# Editing a nanobody against a DUF559 protein

The target was a DUF559 domain-containing protein from the bacterial order Thiotrichales. The site spanned helices, strands and adjoining loops.

Target sequence: MYPWDKLPQNNRLKVYARELRKSGNLSEVLLWQELKAKQLLGFKFDRQKIIGHYIVDFYCHSLGVVIEVDGYSHDFKVAYDAERESYLRQYQLQVIHILDQDVKRNLQGVMDYLKCVLAFRLQSIDGRYMPRI

Starting nanobody: QVQLQESGGGLVQAGGSLRLSCAAAGRTFLIDGMGWFRQAPGKEREFVGTMRLIIGSTYYADSVKGRFIISRDNAKNTVYLQMNSLKPEDTAVYYCAAARLGSGGTGRPDYWGQGTQVTVSS

The predicted pose of the binder on its target:
């Protein structure tokens, strides 16, 4: 059993999450077209997944992975929400940050990168949380 | 663990050029971004630029765009900072930084080098 098998739910956010799925920005739409239908290494991703107080861009339950599409500010500081990050990490979720500009400029490179990160994550959790024989 | 070692710092006259190097050693498969920060005396450390190692994109602070170029040696775990048209205000300790897979680049560095001094005289 993984630490993320039972994530907190929040019914109040269901309507808002549904609206976000209908109106995602360009980078989220582009990335979803590559993630949907188990296209990426056979893993299932959910869009706009509710986890407690937060709605995350993409979520893979089998890996305990969250993907967040971030923008950069003028001075190249990523808007970093330490409270959000800490909240998600308490469930041992890996939060993968993808730059909006990279999705728009080099989607294939982003997908190659995700294959690497997800493969590493799978190896990491297999050695840590796999049922032992 | 990943260790970073900068080299190439020194004294140069205004209008000149320098090339900094940052060699990564150890478990280098854990990093997906390498970049540069700098800190002038009495000032906060500031972002200079970064390269995404797998994706290949580069990003620069406005103050150095067009003058500084980040490149890499694919055969080595080494990233370079080519600094051209140097100004006295570029005087600082330059730090190499690296970010782990999934971090989105060097906005939140996980590893730091020791720093190398660059001094630009007028």
């Amino acid at each position: 059993m993984y630490p993320w098998d039972k994530l907190p739910q929040n019914n109040r956010l269901k309507v808002y999450a549904r609206e976000l799925r209908k109106s995602g920005n360009l980078s989220e739409v582009l990335l979803w077209q590559e993630l949907k239908a188990k296209q990426l290494l056979g893993f299932k991703f959910d869009r706009q997944k509710i986890i407690g107080h937060y709605i995350v861009d993409f979520y893979c339950h089998s890996l305990g992975v969250v993907i967040e599409v971030d923008g950069y500010s003028h001075d190249f500081k990523v808007a970093y929400d330490a409270e959000r990050e800490s909240y998600l990490r308490q469930y041992q979720l890996q939060v993968i940050h993808i730059l909006d500009q990279d999705v728009k400029r080099n989607l294939q490179g982003v997908m190659d990168y995700l294959k690497c990160v997800l493969a590493f994550r799978l190896q990491s959790i297999d050695g840590r949380y796999m049922p032992r024989i | 663990q990943v260790q970073l070692q900068e080299s190439g710092g020194g004294l140069v006259q205004a209008g000149g050029s320098l090339r900094l190097s940052c060699a990564a050693a150890g478990r280098t498969f854990l990093i997906d971004g390498m970049g540069w920060f700098r800190q002038a005396p009495g000032k906060e450390r500031e972002f200079v630029g970064t390269m995404r190692l797998i994706i290949g994109s580069t990003y620069y602070a406005d103050s150095v765009k067009g003058r500084f170029i980040i490149s890499r040696d694919n055969a080595k775990n080494t990233v370079y900072l080519q600094m051209n048209s140097l100004k006295p205000e570029d005087t600082a300790v330059y730090y190499c930084a690296a970010a782990r897979l999934g971090s989105g680049g060097t906005g939140r560095p996980d590893y730091w080098g020791q720093g190398t001094q660059v001094t630009v005289s007028s």

On the target, the helices presented D102, Y113, V117 and F120, the strands H97 and L99, and a loop F76 and Y80. The nanobody met them mainly through its three binding loops, CDR1, CDR2 and CDR3. Numbering runs sequentially along each chain, not by an antibody scheme.

Every structure and every effect on binding described here was computed, not measured. Each round edited the baseline, meaning the best nanobody so far.

## Round 1: I55K and G102P

With I55K in CDR2 and G102P in CDR3, computed binding went down sharply. Binder I55 had rested against target D102, V110 and Y113, while G102 had formed a backbone hydrogen bond with target H97. The variant could not be placed reliably. Proline lacks a backbone NH and lysine adds charge beside hydrophobic residues, so either could have hurt.

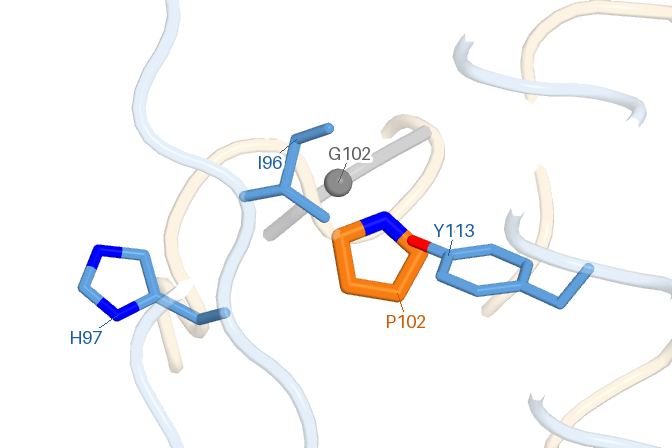
G102P overlaid on the earlier pose, with the old residue gray, the new one orange, and target I96, H97 and Y113 blue. In every panel, a dashed line is a polar contact in that particular model; the text follows the consensus of the predictions, so the two can differ.

## Round 2: I54M and G102Y

Pairing I54M with G102Y made the nanobody far less likely to bind, by the model. Binder I54, in CDR2, had touched target Y113, to which the G102 backbone was hydrogen-bonded. No dependable complex emerged. A tyrosine ring may not have fitted where glycine approached the target so closely, although methionine could have contributed.

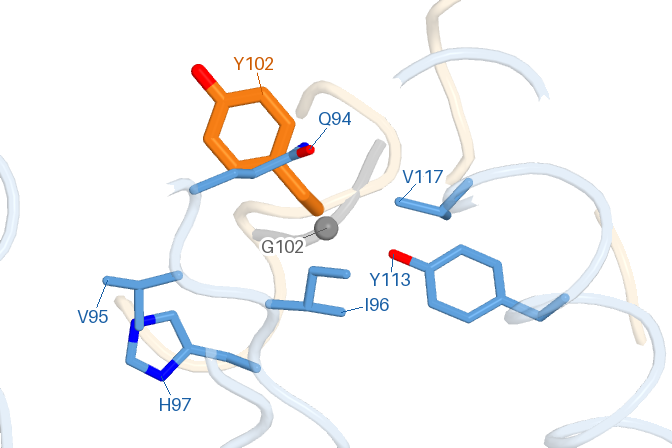
G102Y overlaid on the earlier pose, near target I96, H97, Y113 and V117.

## Round 3: L101V and S103R

Computed binding went down after the CDR3 edits L101V and S103R. Binder L101 had lain against target V117, while S103 had only grazed target H97 and Y113. The new binding geometry was uncertain. Valine may have been too short to reach the helix, or arginine too bulky for its surroundings.

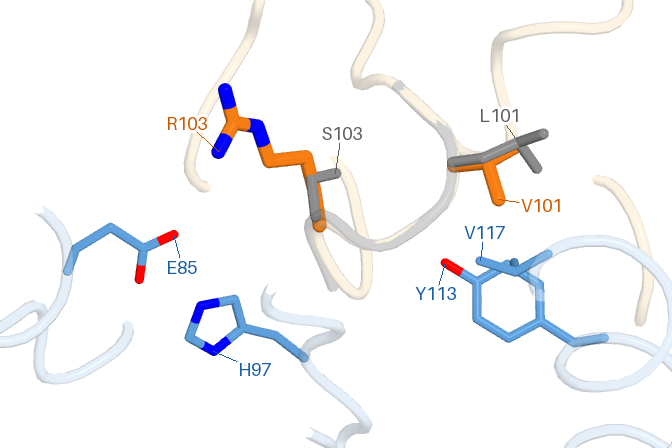
S103R and L101V overlaid on the earlier pose, with target E85, H97, Y113 and V117.

## Round 4: L101I

L101I alone left the design less likely to bind, by the model. Without a trustworthy pose, the fate of the contact with target V117 was unknown. Isoleucine matches leucine in size but branches nearer the backbone, suggesting that shape mattered here as well as hydrophobicity.

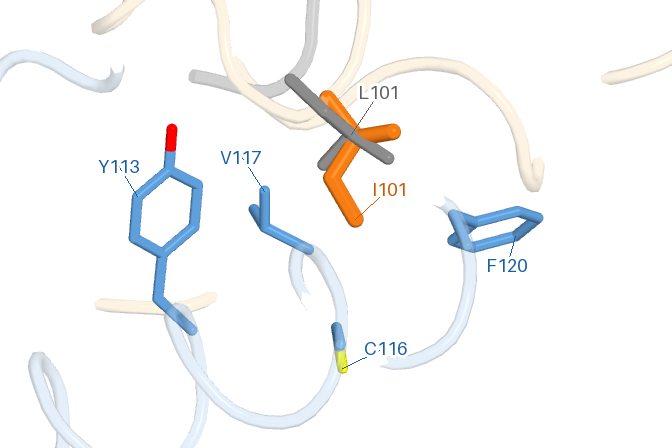
L101I beside target Y113, C116, V117 and F120.

## Round 5: I54F and G107F

Computed binding went up with I54F and G107F, and both entered the baseline. Where binder I54 had met only target Y113, F54 also reached D112 and C116. In CDR3, F107 settled against target F76, whereas glycine had made no lasting contact. Binder G105 also gained a backbone hydrogen bond to target H97. Both rings plausibly covered more surface, but their contributions could not be separated.

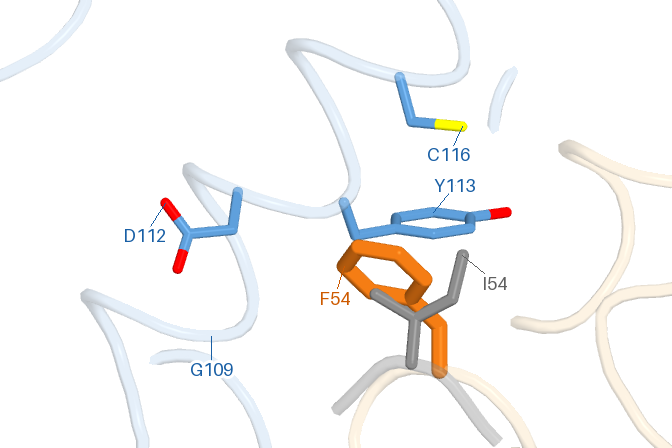
I54F with target G109, D112, Y113 and C116.

## Round 6: Y59F and G102P

The variant carrying Y59F and G102P was far less likely to bind, by the model. Binder Y59, in CDR2, had nestled among target Y72, F76, L99 and Q101 and hydrogen-bonded to D102. No reliable pose was found. Phenylalanine lacks the hydroxyl for that bond, and proline may have disrupted backbone pairing with target H97.

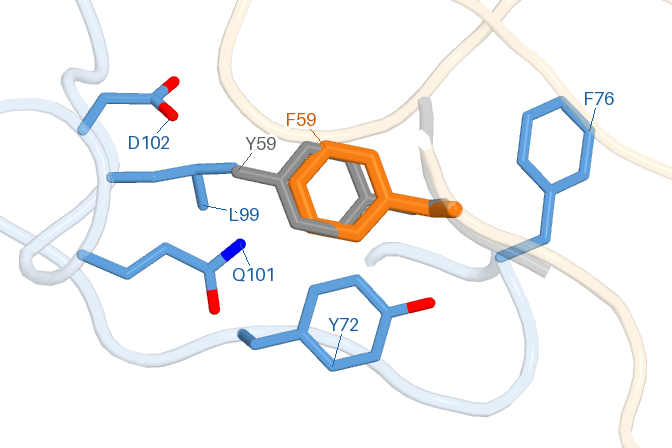
Y59F among target Y72, F76, L99, Q101 and D102.

## Round 7: I55Y and Y59R

Together, I55Y and Y59R sent computed binding down. Binder Y55 hydrogen-bonded to target D102 and exchanged contact with V110 for G109 and Y113. Binder R59, however, kept only target L99 from the tyrosine's broad set of partners. That loss probably outweighed anything gained at position 55, though neither edit was tested alone.

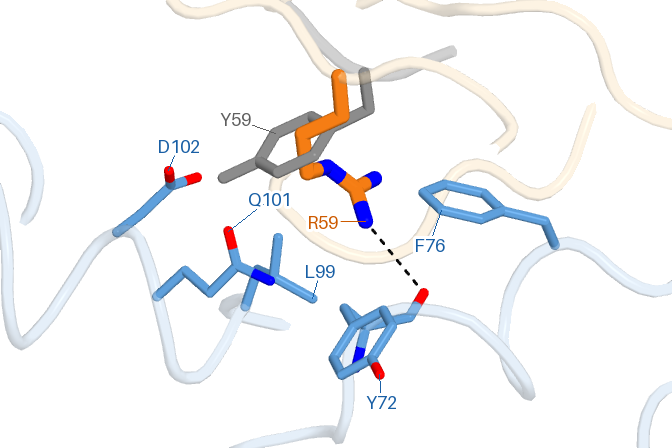
Y59R with target Y72, F76, L99, Q101 and D102.

## Round 8: L30I and G102R

Computed binding fell steeply with L30I and G102R. Binder L30, in CDR1, had no persistent contact in this baseline, whereas the G102 backbone bonded to target H97 and Y113. The variant's placement was unresolved, but crowding by arginine seemed the likelier cause.

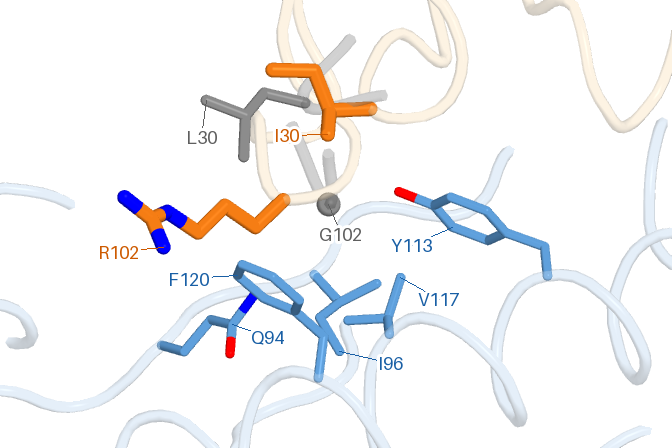
G102R and L30I with target Q94, I96, Y113, V117 and F120.

## Round 9: R52K

R52K in CDR2 made the nanobody more likely to bind, by the model, and was carried forward. Arginine had touched target F76 and formed a salt bridge with D102; lysine merely brushed L99 and D102. Elsewhere, the backbones of binder I55 and S103 gained hydrogen bonds to target N106 and Y113, respectively, while binder F54 lost target D112 and binder D62 came near the like-charged target D75. The loops may have settled better, but these mixed changes did not clearly explain the gain.

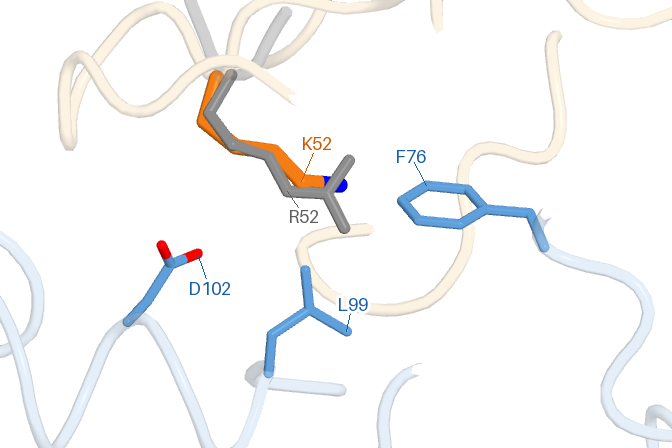
R52K beside target F76, L99 and D102.

## Round 10: L101Y and R108W

After L101Y and R108W in CDR3, computed binding went far down. Binder L101 had been lodged against target V117 and F120, and binder R108 against target Y80. The model found no convincing arrangement for the variant. Either large ring might have overfilled a space suited to a more flexible side chain.

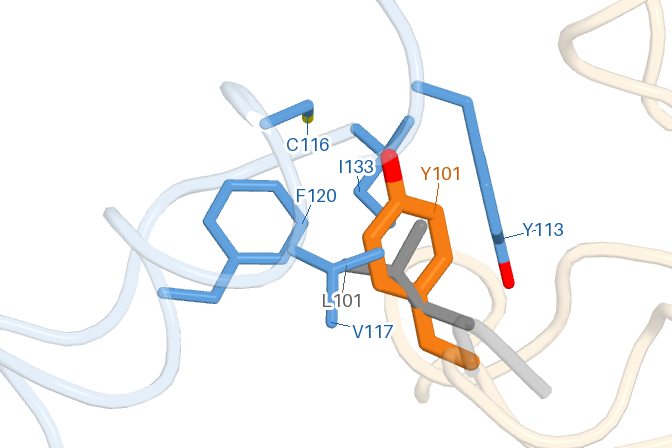
L101Y with target Y113, C116, V117, F120 and I133.

## Round 11: I31V and A99S

I31V in CDR1 and A99S in CDR3 raised computed binding, and both joined the baseline. Neither position made a sustained contact with the target before or after, so contacts did not explain the result. An indirect effect on loop shape was possible.

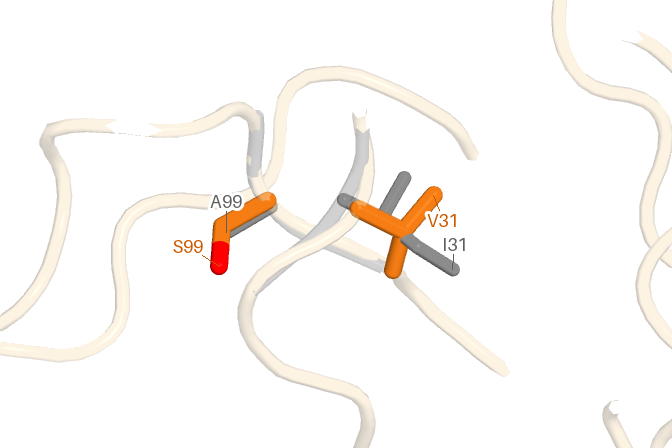
I31V and A99S, with no target residue close enough to be drawn.

## Round 12: F29K and T106N

Computed binding was essentially unchanged by F29K and T106N, so the baseline stayed. In CDR1, position 29 gave up a glancing contact with target F120. In CDR3, where threonine had only skimmed the surface, asparagine hydrogen-bonded to the backbone of target G71 and S73 and leaned on S73 and F76. The edits may have offset each other, or the new bonds merely replaced bonds to water.

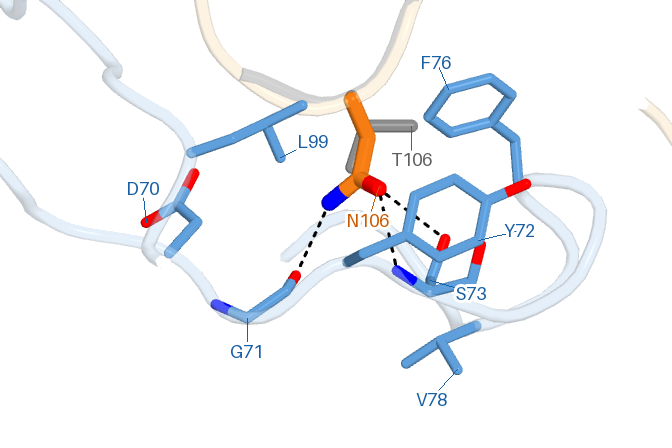
T106N near target G71, S73 and F76.

## Round 13: Y59H

On its own, Y59H made the design far less likely to bind, by the model. Histidine retained target F76 and L99 but lost Y72, Q101 and D102, including the hydrogen bond. Binder I55 also parted from target Y113, and binder G104 lost backbone bonds to target L99 and Y113. Tyrosine's longer reach and hydroxyl appeared to steady the wider interface.

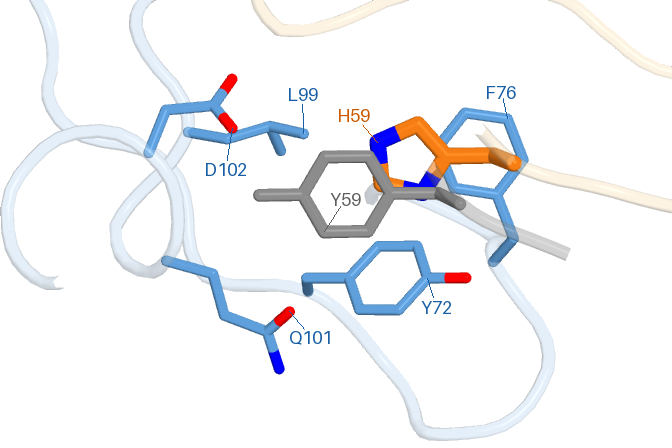
Y59H among target Y72, F76, L99, Q101 and D102.

## Round 14: L101H

L101H lowered computed binding. Histidine touched target V117 and F120 just as leucine had, so no lost partner accounted for the drop. A polar ring was presumably a poorer match for this hydrophobic patch.

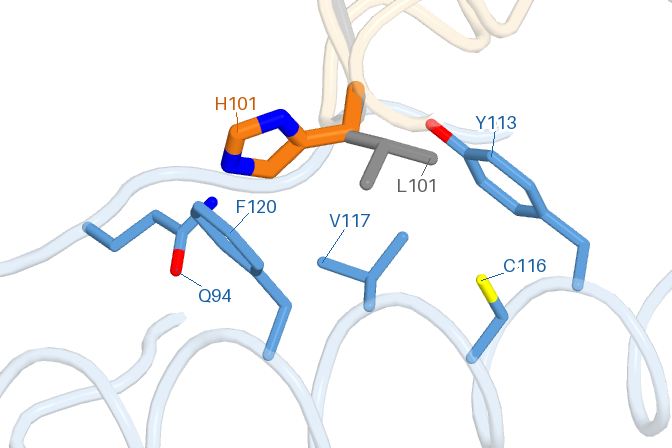
L101H with target Q94, Y113, C116, V117 and F120.

## Round 15: I55H and S57H

With I55H and S57H in CDR2, the nanobody was much less likely to bind, by the model. Binder I55 had fitted against target D102, V110 and Y113, and binder S57 had hydrogen-bonded to target D102. The variant had no credible pose; two rings may have crowded the space around that aspartate.

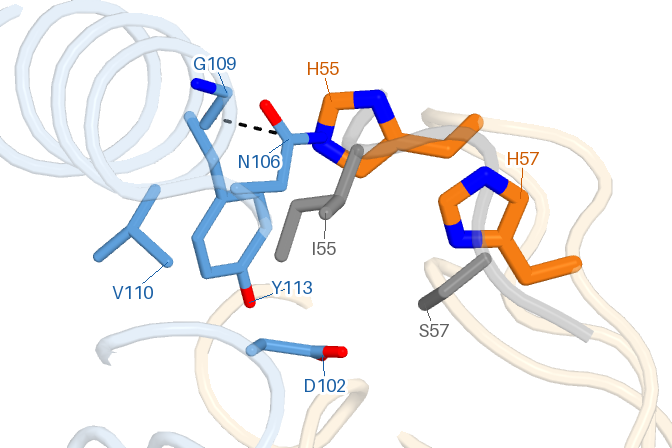
I55H and S57H with target D102, N106, G109, V110 and Y113.

## Round 16: L101G

Computed binding dropped heavily with L101G. Glycine lost leucine's hold on target V117 and F120 and only grazed Q94 and Y113. Binder F29 picked up contact with target F120, apparently without compensating. Removing the side chain likely left the helical patch poorly covered.

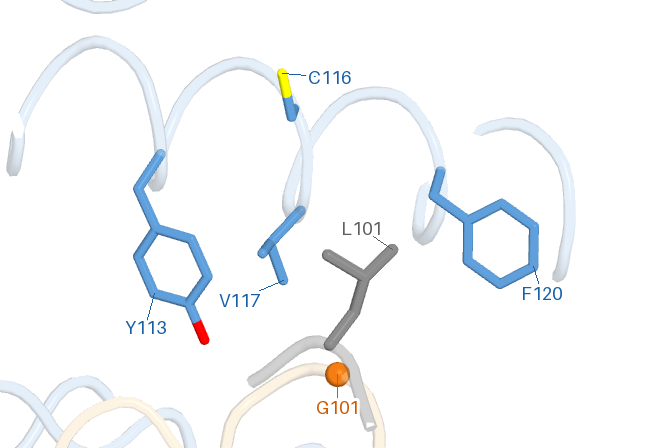
L101G beside target Y113, C116, V117 and F120.

## Round 17: F54I and S99G

F54I with S99G took computed binding a long way down. Binder F54 had covered target Y113 and C116, while S99 had no regular partner. The variant could not be positioned with confidence. Losing the ring, loosening CDR3 with another glycine, or both could have been responsible.

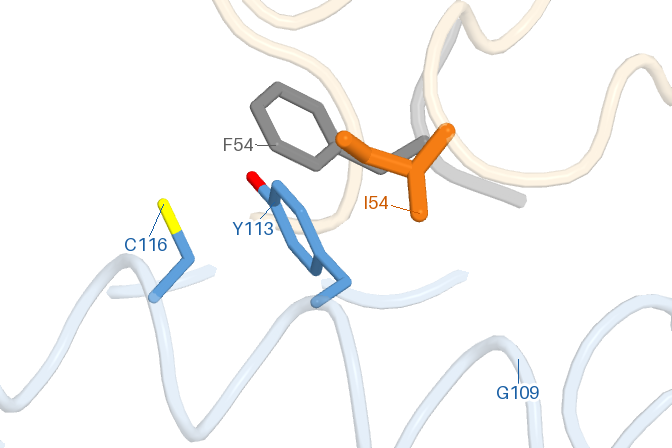
F54I overlaid on the earlier pose, with target G109, Y113 and C116.

## Round 18: R108G

By the model, the R108G variant was less likely to bind. The contact with target Y80 disappeared. Although binder L101 gained target C116, binder G102 lost its backbone bond to target H97, and binder I55 and S103 lost interactions with target Y113. Arginine may therefore have helped hold CDR3 in place.

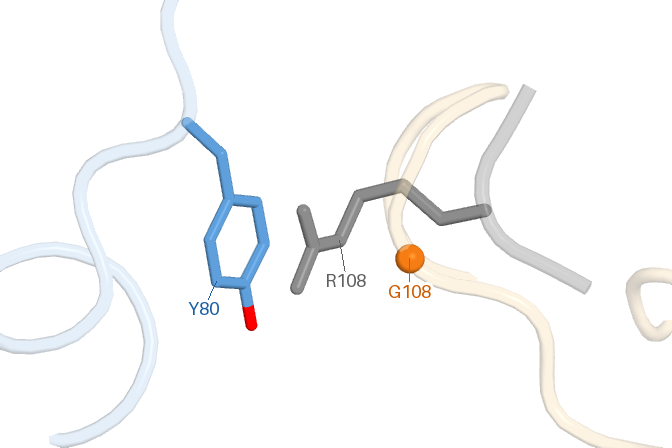
R108G beside target Y80.

## The final design: I31V, R52K, I54F, A99S and G107F

The baseline established in round 11 was the best overall. By the model, it was far more likely to bind than the starting nanobody, although its interface was predicted with only moderate confidence.

Final sequence: QVQLQESGGGLVQAGGSLRLSCAAAGRTFLVDGMGWFRQAPGKEREFVGTMKLFIGSTYYADSVKGRFIISRDNAKNTVYLQMNSLKPEDTAVYYCAASRLGSGGTFRPDYWGQGTQVTVSS

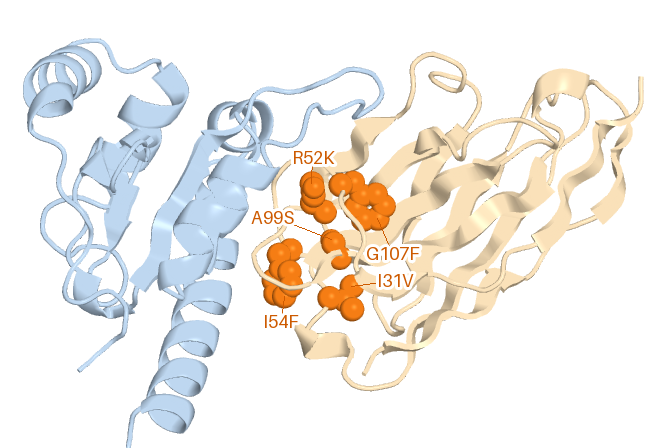
The final complex, with the target pale blue, the binder pale orange and side chains differing from the start as orange spheres.

## What this target wants from a binder

The predictions favored hydrophobic cover for the target's helical surface: leucine at binder position 101 against target V117 and F120, phenylalanine at 54 against target Y113 and C116, and isoleucine at 55 against target V110 and Y113. Around target D102, they favored tyrosine at binder position 59, supplying both a broad ring and a hydrogen bond, alongside a small serine at 57 and lysine rather than arginine at 52.

Along the target strand bearing H97 and L99, the preferred design bonded through the backbones of binder G102, G104 and G105, while binder F107 and R108 met target F76 and Y80. Single edits supported the choices at binder positions 52, 59, 101 and 108. The others, including the noncontacting V31 and S99, rested on paired edits or modelled contacts.

The predictions argued against reshaping binder L101 or making it polar, replacing Y59, and removing the R108 side chain. They also discouraged proline or bulky residues at binder position 102: every such variant had far lower computed binding, though each carried a second edit.